The target is an AMMECR1 domain-containing protein from a flowering plant (Mesangiospermae), and the sequence shown may be just one domain of it.

Target sequence: MVVATEEMAVYCFDTLVAHYSGEQPPPPAFEEGVHPLFVTWKKATNGSEPRLRGCIGTLEPRQIVSGFKDYALTSALRDRRFSPIQSKELPYLECTVSILTEYEIALNHLDWEVGKHGLIIEFTDPDYNVRRSGTYLPEVAAHEGWTQLETIDSLMRKAGYNGTITESLRKKIRVTRYQSTLYTMHYGEYTAYVKKNRGEINGAPIVNGFKPGQ

Starting design, a 68-residue minibinder: EYVIDVEEVEEEFKEKYGAELRIDPNAYGDPPYFDVKVYIDGKSRPQVTFDELIEIVKELGLESLIRR

Modelled complex:
């Protein structure tokens, strides 16, 4: 069973910090695997609740070393909903690494749990005779306060269906449910990790990670 | 394709109109959609598409914040 770990979040921070210095991150401290994954950056200032600052990933299985490296940067710099994250923002960031697991075909459109499962739906749009699909991550329905039915209908709209949603249509959708394992790290926790495991040079964490004999 | 910074739009709206605007993007972002709420009148538009958001930003006179 794969679990999102502290070291994966550290690698995402290492990657972003190294980018601002024009360098490569230190080698990752977690084992390779092949999984769908997401990297989420959130930012909070003045004691406010963290707000989304970037979130990109893939539903296709990826090697997670290269995947976390790639999506740490893509999420920080190339999410078109936001300007690229600048180095001055680092102290206000938190990183959540997500690995998607436990994919199952649901028995019906209600065979899943709000707050536990993400959804992938697939169906034929009866108005245009085309296949449509959509995905919600596990936290979406719970955050919105939706019931299972409200979530399914919302996801059909997200997938591009603009017609009447009937029970007959809902029963025809193919629902895949899945779960995620997450780890969240704030920049302060990242710098503490680096200080503990790599030491400091002149009061700053050692970003490039090299120590003689390591 | 257009790039926008939703926090920058919120800040400039407050500067220009003296009112609060909240733009909450979906977590996943593919396709991107937004819940848009204007606090003066309490109106909310759920699931605004990226293209629709671009048009809203233009209508608000904030088109200088839209980048390529």
């Amino acid at each position: 069973m794969v679990v999102a770990t502290e070291e994966m979040a550290v690698y995402c921070f290492d990657t972003l910090v190294a980018h601002y210095s024009g360098e490569q991150p230190p080698p990752p401290a977690f084992e390779e695997g092949v999984h769908p994954l997401f990297v989420t950056w959130k930012k909070a200032t003045n004691g406010s609740e963290p707000r989304l600052r970037g979130c990109i990933g893939t539903l296709e299985p990826r090697q997670i070393v290269s995947g976390f490296k790639d999506y740490a940067l893509t999420s920080a710099l190339r999410d078109r909903r936001f300007s690229p994250i600048q180095s001055k923002e680092l102290p206000y960031l938190e990183c959540t690494v997500s690995i998607l697991t436990e994919y199952e075909i649901a028995l019906n459109h209600l065979d899943w749990e709000v707050g536990k499962h993400g959804l992938i739906i697939e169906f034929t749009d009866p108005d245009y005779n085309v296949r449509r699909s959509g995905t919600y991550l596990p936290e979406v329905a719970a955050h919105e306060g939706w019931t299972q039915l409200e979530t399914i209908d919302s996801l059909m709209r997200k997938a591009g269906y603009n017609g009447t949603i009937t029970e007959s249509l809902r029963k025809k959708i193919r629902v895949t449910r899945y779960q995620s394992t997450l780890y969240t790290m704030h920049y302060g926790e990242y710098t503490a990790y680096v200080k503990k495991n790599r030491g400091e040079i002149n009061g700053a964490p050692i970003v490039n990670g090299f120590k003689p004999g390591q | 394709e257009y790039v926008i910074d939703v926090e920058e739009v919120e800040e400039e709206f407050k500067e220009k109109y003296g009112a609060e605007l909240r733009i909450d993007p979906n977590a996943y972002g593919d396709p991107p959609y937004f819940d848009v709420k204007v606090y003066i009148d309490g109106k909310s538009r759920p699931q605004v598409t990226f293209d629709e958001l671009i048009e809203i930003v233009k209508e608000l006179g904030l088109e200088s914040l839209i980048r390529r």

The site comprises a target loop bearing Arg80, Arg81, Phe82 and Ser83, together with the target's strand residues Phe38, Arg51 and Leu52. Arginine offers both a charged tip and a long side chain to lie against, so this surface can accept nonpolar partners as well as acidic ones.

All structures and binding changes here are computed predictions, not measurements. Each variant carries substitutions in the binder and is compared with the reference, the best design so far, from which it is made.

Variant Glu1Asp+Ala27Phe is predicted to be affinity-lowering. Binder position 1 only grazes target Arg80 with either acid. In a binder loop, Phe27 rests against target Leu52, where alanine made only light contact with that residue and its surroundings. These contacts do not explain the loss, and the starting design remains the reference.

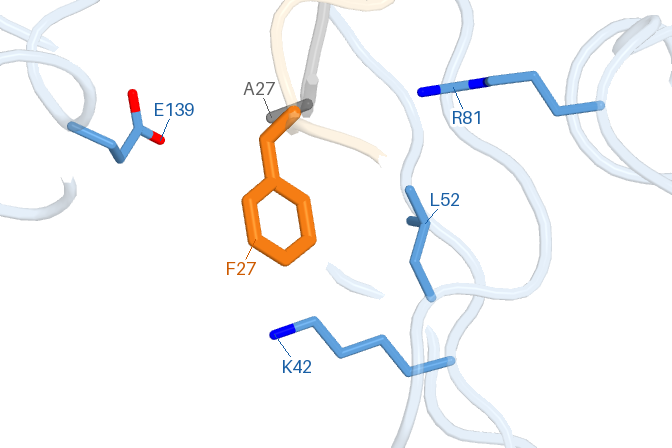
Ala27Phe near target Lys42, Leu52, Arg81 and Glu139, with the old side chain gray, the new one orange and target residues blue. Each close-up shows one of several predicted models, with close polar atoms joined by dashes; the text follows the consensus of the predictions, so the two can differ.

With Asp5Ser+Asn26Glu, binding is expected to decrease sharply. Both positions lie in binder loops: Asp5 touches target Phe82 and hydrogen-bonds to Ser83, while Asn26 makes a backbone hydrogen bond to target Arg81. The variant cannot be placed reliably on the target, so its contacts are unknown and neither substitution can be singled out.

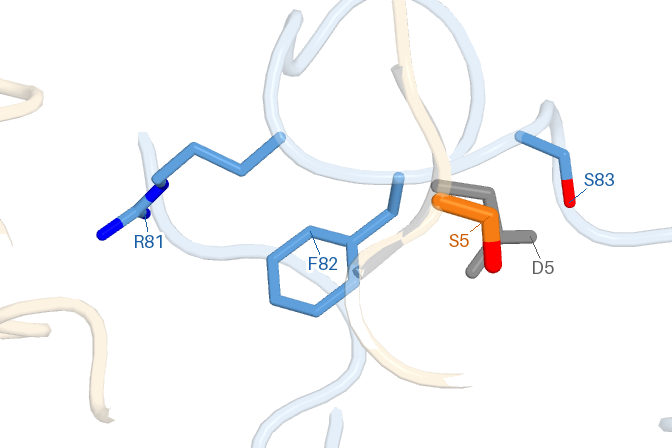
Asp5Ser beside target Arg81, Phe82 and Ser83.

One would expect Pro25Tyr+Phe50Trp to bind far more weakly than the reference. Pro25, in the binder's first strand, nestles among target Leu52, Arg81 and Phe82, and Phe50, in its second helix, lies against target Arg80 and Arg81. No dependable complex emerges. Both replacements are larger, so crowding is a plausible cause.

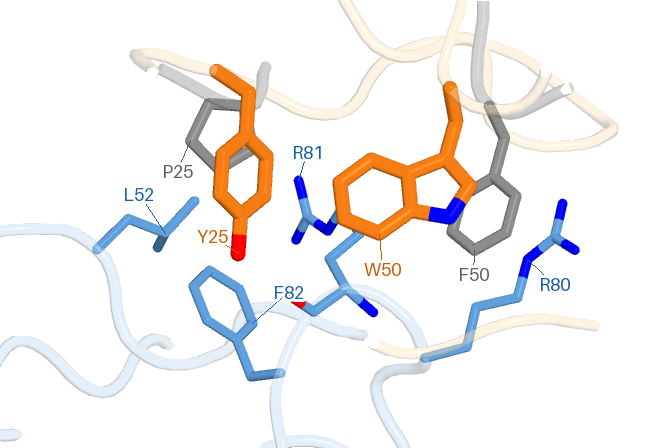
Pro25Tyr+Phe50Trp laid onto the reference pose, with target Leu52, Arg80, Arg81 and Phe82.

The modelled complex with Ile4Gln+Phe34Trp is likely much looser. In the reference, binder Ile4 pairs its backbone with those of target Arg80 and Phe82, and both substituted loop residues lean on target Arg81. The variant's binding mode is unresolved. Glutamine can form the same backbone bonds in principle, but may hold the segment less well than branched, nonpolar isoleucine.

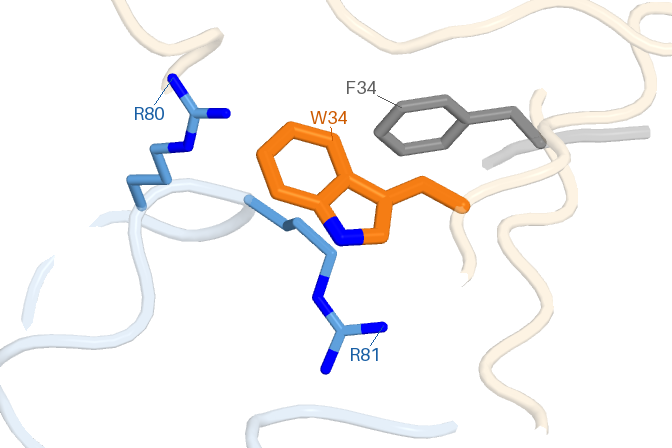
Phe34Trp laid onto the reference pose, with target Arg80 and Arg81.

Variant Asp5Asn+Phe50Leu is predicted to be strongly affinity-lowering. It removes a charge beside target Ser83 and an aromatic face from target Arg80 and Arg81, and no trustworthy arrangement is found. Aromatic rings stack well on arginine, which may make leucine a poor substitute, though either change could be responsible.

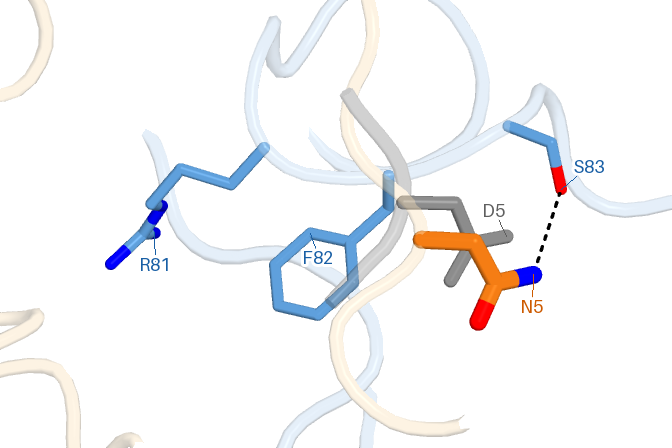
Asp5Asn beside target Arg81, Phe82 and Ser83.

With Glu1Ala+Phe50Trp, binding is expected to fall far below the reference. Again the binder has no well-defined position. Since its Glu1 only brushes target Arg80, suspicion falls on Trp50, which may be too bulky for the place phenylalanine occupies against target Arg80 and Arg81.

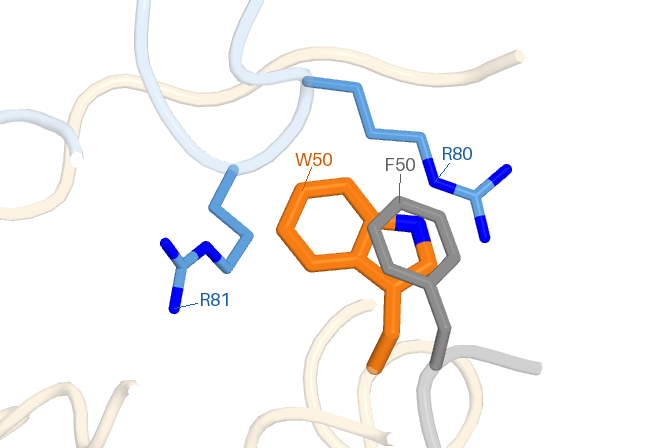
Phe50Trp beside target Arg80 and Arg81.

One would expect Glu7Tyr+Asp24Glu+Asn26Ser+Ile56Leu to bind more tightly, and it becomes the reference. Glu7, in the binder's first helix, hardly reaches the target, whereas Tyr7 lies against target Arg51, Leu52 and Phe82 and hydrogen-bonds to the Leu52 backbone. A ring tipped with a hydroxyl suits this mixed patch. Elsewhere in the binder, position 24 loses its salt bridge to target Arg51, Ser26 keeps the backbone bond to target Arg81, and position 56 stays off the interface. Tyr7 is the likeliest contributor, although it is not tested alone.

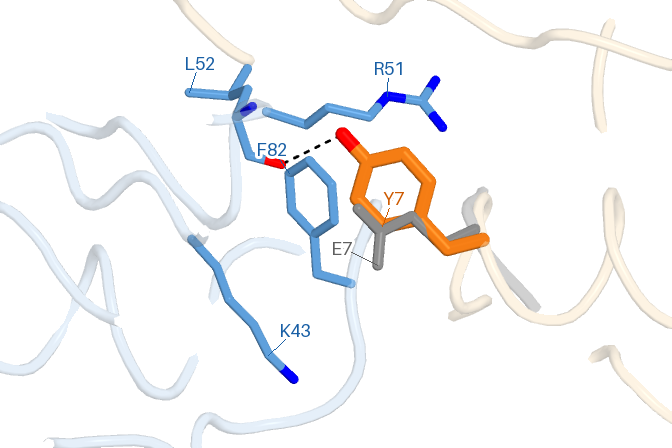
Glu7Tyr with target Lys43, Arg51, Leu52 and Phe82.

The complex bearing Asp5Gly+Glu10Asp+Tyr33Phe+Phe50Trp is predicted to be far looser. In the reference, binder Asp5 hydrogen-bonds to target Ser83, Glu10 in the first helix forms a salt bridge with target Arg51, and loop residue Tyr33 skims target Lys158. The variant gives no reliable geometry to compare. Trp50 is a recurring suspect, but shortening the acid at position 10 could also matter.

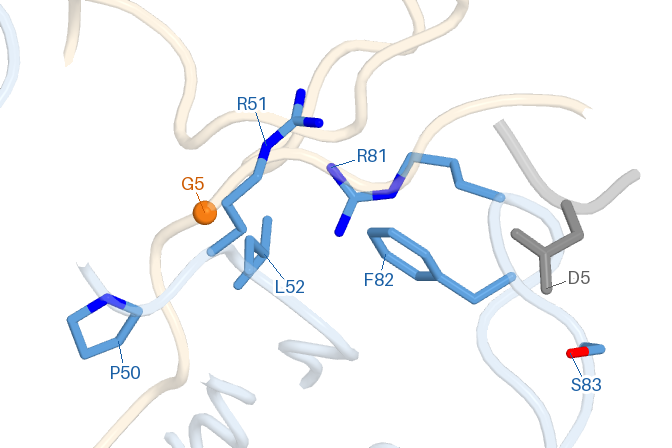
Asp5Gly laid onto the reference pose, with target Pro50, Arg51, Leu52, Arg81, Phe82 and Ser83.

Variant Tyr33Gln+Phe34Trp is predicted to be affinity-preserving. Binder position 33 gives up its faint contact with target Lys158. Phe34 has no steady partner in this reference, while Trp34 reaches target His143. The exchange brings no evident benefit and is not kept.

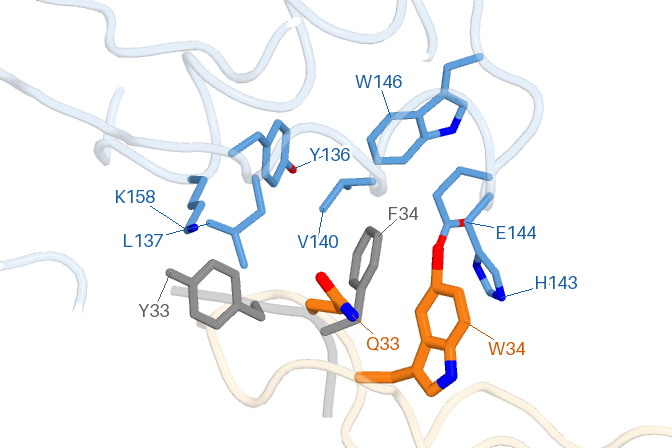
Tyr33Gln+Phe34Trp with target Tyr136, Leu137, Val140, His143, Glu144, Trp146 and Lys158.

With Arg22Lys+Pro25Glu+Ala27Pro+Gly29Lys, binding is expected to stay level, so the reference stands. The binder nevertheless shifts. In its first strand, Lys22 rests on target Arg51, and Glu25 keeps target Leu52 but trades target Phe82 for a salt bridge with target Lys42. In the following loop, Pro27 meets target Glu139, Val140 and His143, and Lys29 meets target Phe38, Cys55 and Leu137. Binder Tyr28 also gains contacts, while Ser26 loses its bond to target Arg81. New contacts, then, need not add up to a better interface.

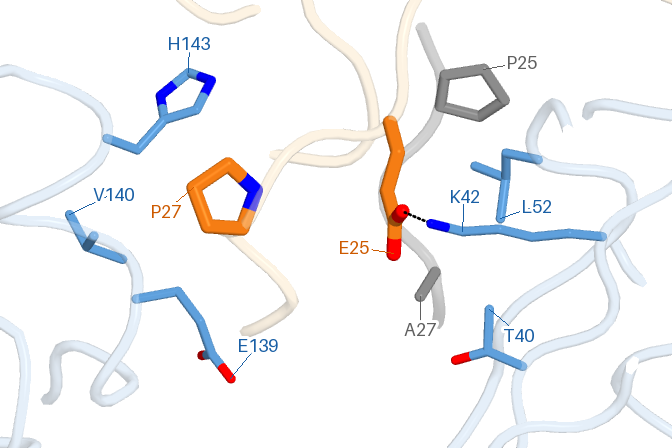
Pro25Glu+Ala27Pro with target Thr40, Lys42, Leu52, Glu139, Val140 and His143, the old binder laid onto the new pose.

One would expect Asp30Leu+Val36Phe to bind more tightly, and both substitutions are carried forward. Neither original residue engages the target consistently. Now Leu30, in a binder loop, meets target Phe38 and Leu59, while Phe36, in the second strand, lies on target Arg81. Either pairing could explain the gain: leucine covers nonpolar surface, and an aromatic ring complements arginine.

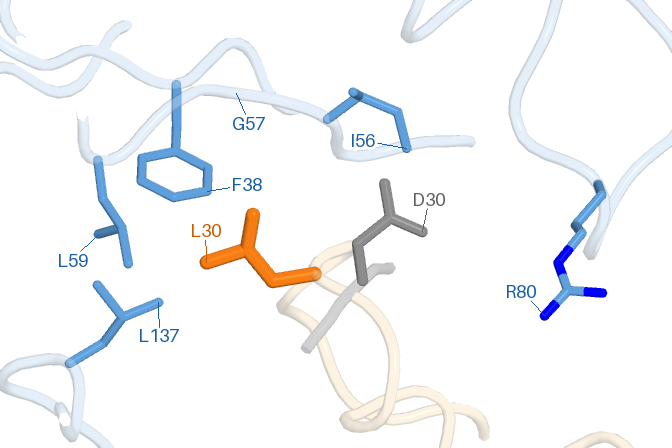
Asp30Leu with target Phe38, Ile56, Gly57, Leu59, Arg80 and Leu137.

The modelled complex with Arg22Gln+Leu30Glu+Phe34Lys+Phe50Tyr is likely looser than with the new reference. Gln22 leaves target Arg51, and Glu30 keeps target Leu59 but loses Phe38. Binder Phe34 touches target Arg80 and Arg81 in this reference, whereas Lys34 does not. Tyr50 retains its packing and adds a hydrogen bond to the backbone of target Arg80. Placing an acid by a nonpolar patch and a lysine near arginines may outweigh that bond.

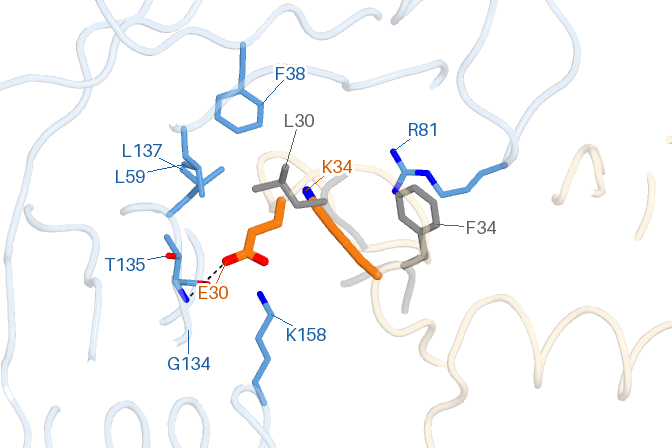
Leu30Glu+Phe34Lys with target Phe38, Leu59, Arg81, Gly134, Thr135, Leu137 and Lys158.

Variant Asp5Gly+Ile23Leu+Tyr28Ala+Phe34Asn is computed to be affinity-preserving and is not adopted. Gly5 loses the hydrogen bonds to target Ser83, Ala28 trades target Leu137 and Glu139 for Phe38, and Asn34 only grazes target Arg80 and Arg81. Leu23, in the first strand, keeps a backbone bond to target Arg51. New contacts from binder Glu8 to target Ser83 and binder Tyr7 to target Arg53 may compensate. Asp5 thus appears dispensable here, hinting that its companion substitutions drove the earlier losses.

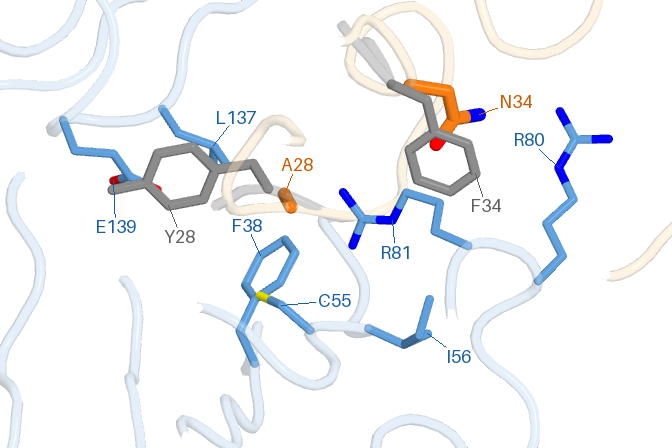
Tyr28Ala+Phe34Asn with target Phe38, Cys55, Ile56, Arg80, Arg81, Leu137 and Glu139.

With Arg22Lys+Phe36Leu, binding is expected to decrease. Lys22 withdraws from target Arg51, easing a like-charge encounter but losing packing, and Leu36 scarcely reaches target Arg81, although binder Val6 now touches it. Because Arg22Lys appeared earlier in a neutral variant, losing the ring at position 36 is the more probable cause.

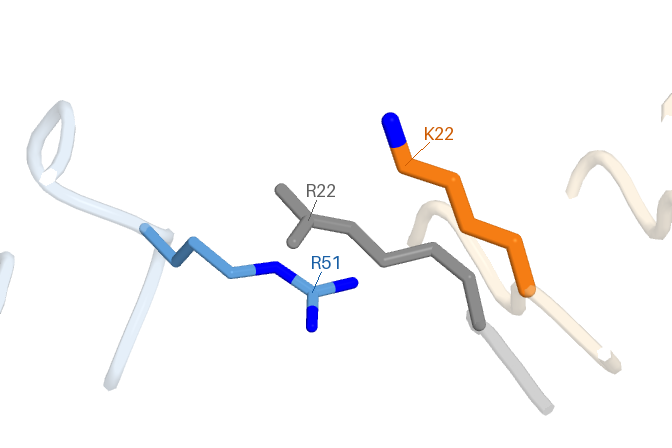
Arg22Lys beside target Arg51.

One would expect Glu1Asp+Pro25Arg to bind far more weakly. In the reference, binder Glu1 now forms a salt bridge with target Arg80, and Pro25 sits against target Leu52 and Phe82. The variant finds no convincing placement. A long cation probably fits poorly on a nonpolar patch bordered by arginines, though Glu1Asp has now appeared in both this loss and an earlier one.

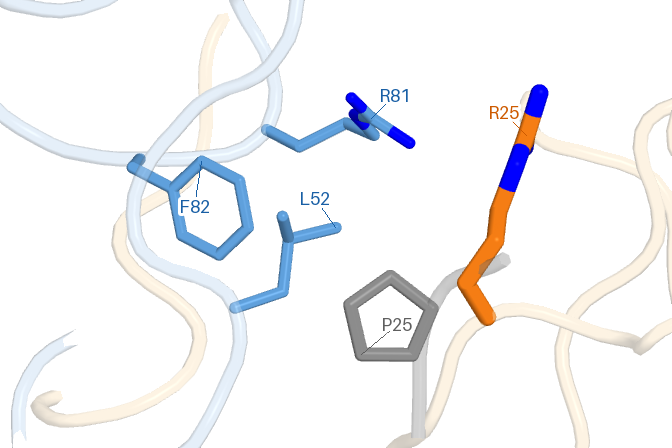
Pro25Arg laid onto the reference pose, with target Leu52, Arg81 and Phe82.

The modelled complex with Ile23Phe+Phe34Asn is likely about as tight as with the reference, which stays. Binder position 23 bonds to target Arg51 through its backbone before and after, which may explain its tolerance. Asn34 again gives up most of the contact with target Arg80 and Arg81, suggesting that Phe34 contributes little.

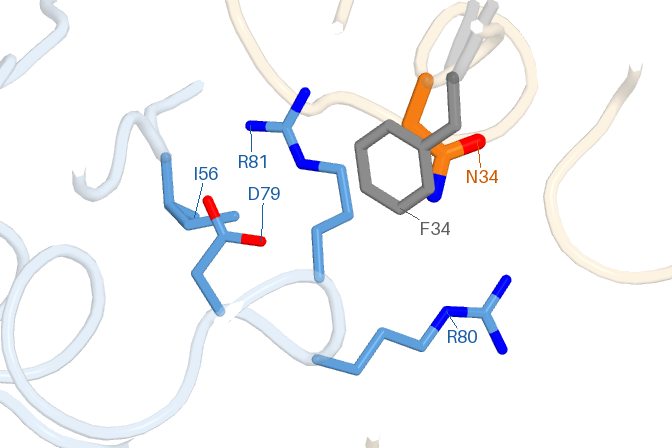
Phe34Asn with target Ile56, Asp79, Arg80 and Arg81.

Variant Tyr33Gln+Phe34Trp, made on the current reference, is predicted to be affinity-enhancing and is kept. Gln33 loosens the contact with target Lys158, but Trp34 extends beyond target Arg80 and Arg81 to reach target Ile56 and Asp79 too. Binder Tyr2 also gains a backbone hydrogen bond to target Arg80. Recall that this pair was neutral when Trp34 faced target His143. The binder has since acquired Leu30 and Phe36, which may steer the broad ring toward the arginine loop. The value of a substitution depends on its surroundings.

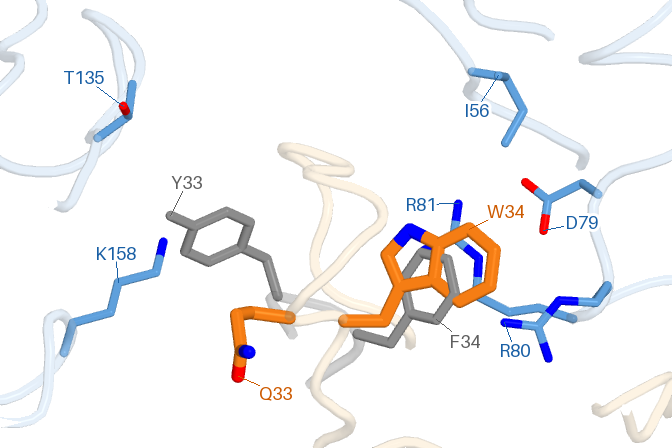
Tyr33Gln+Phe34Trp with target Ile56, Asp79, Arg80, Arg81, Thr135 and Lys158.

With Ile4Leu+Tyr7Lys, binding is expected to drop steeply, and no credible bound structure results. Lysine replaces the ring lying on target Arg51, Leu52 and Phe82 with a charge that Arg51 may repel. Leucine, branched differently from isoleucine, could also disturb the backbone pairing with target Arg80 and Phe82. The two effects cannot be separated.

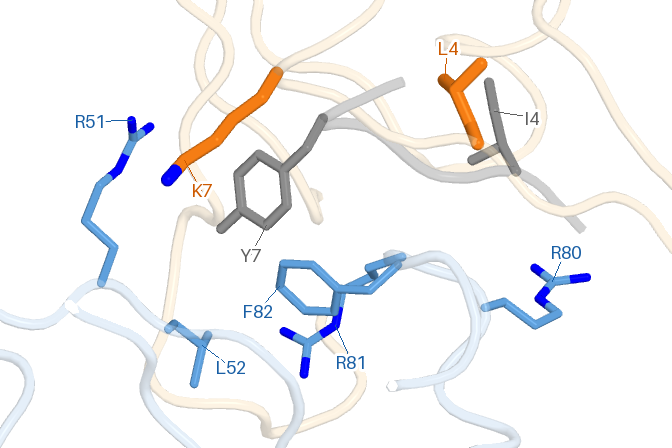
Ile4Leu+Tyr7Lys with target Arg51, Leu52, Arg80, Arg81 and Phe82.

The best design overall is Glu7Tyr+Asp24Glu+Asn26Ser+Asp30Leu+Tyr33Gln+Phe34Trp+Val36Phe+Ile56Leu. It is predicted to bind far better than the start, with a confidently modelled interface.

Final sequence: EYVIDVYEVEEEFKEKYGAELRIEPSAYGLPPQWDFKVYIDGKSRPQVTFDELIELVKELGLESLIRR

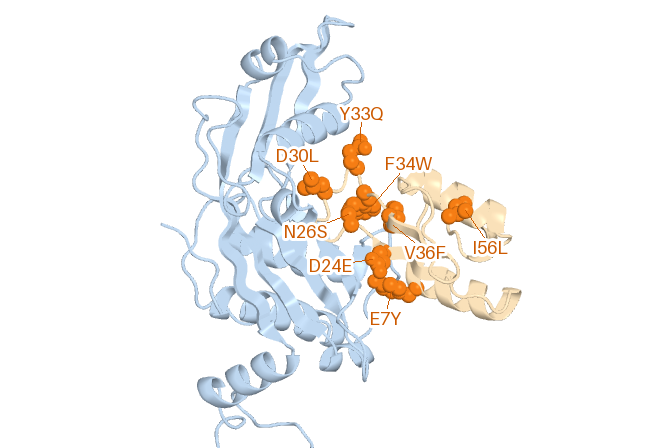
The whole final complex, with the target pale blue, the binder pale orange and side chains that differ from the start as orange spheres.

The predictions favor a binder that pairs its backbone with the target's Arg80 to Phe82 loop, through Ile4 and Val6, and surrounds that loop's arginines with the aromatic rings of Trp34, Phe36 and Phe50. They also favor Tyr7 and compact Pro25 on target Leu52 and Phe82, nonpolar Leu30 on target Phe38, and the acids Glu1 and Glu10 opposite target Arg80 and Arg51, respectively. Binder positions 5, 23 and 28 appear more forgiving.

Since every substitution was tested in combination, the cautions are inferences. In the binder, the predictions argue against replacing Ile4, placing tyrosine or arginine at position 25, using tryptophan or leucine at 50, removing the ring at 36, and introducing lysine at 7 or 34 or an acid at 30.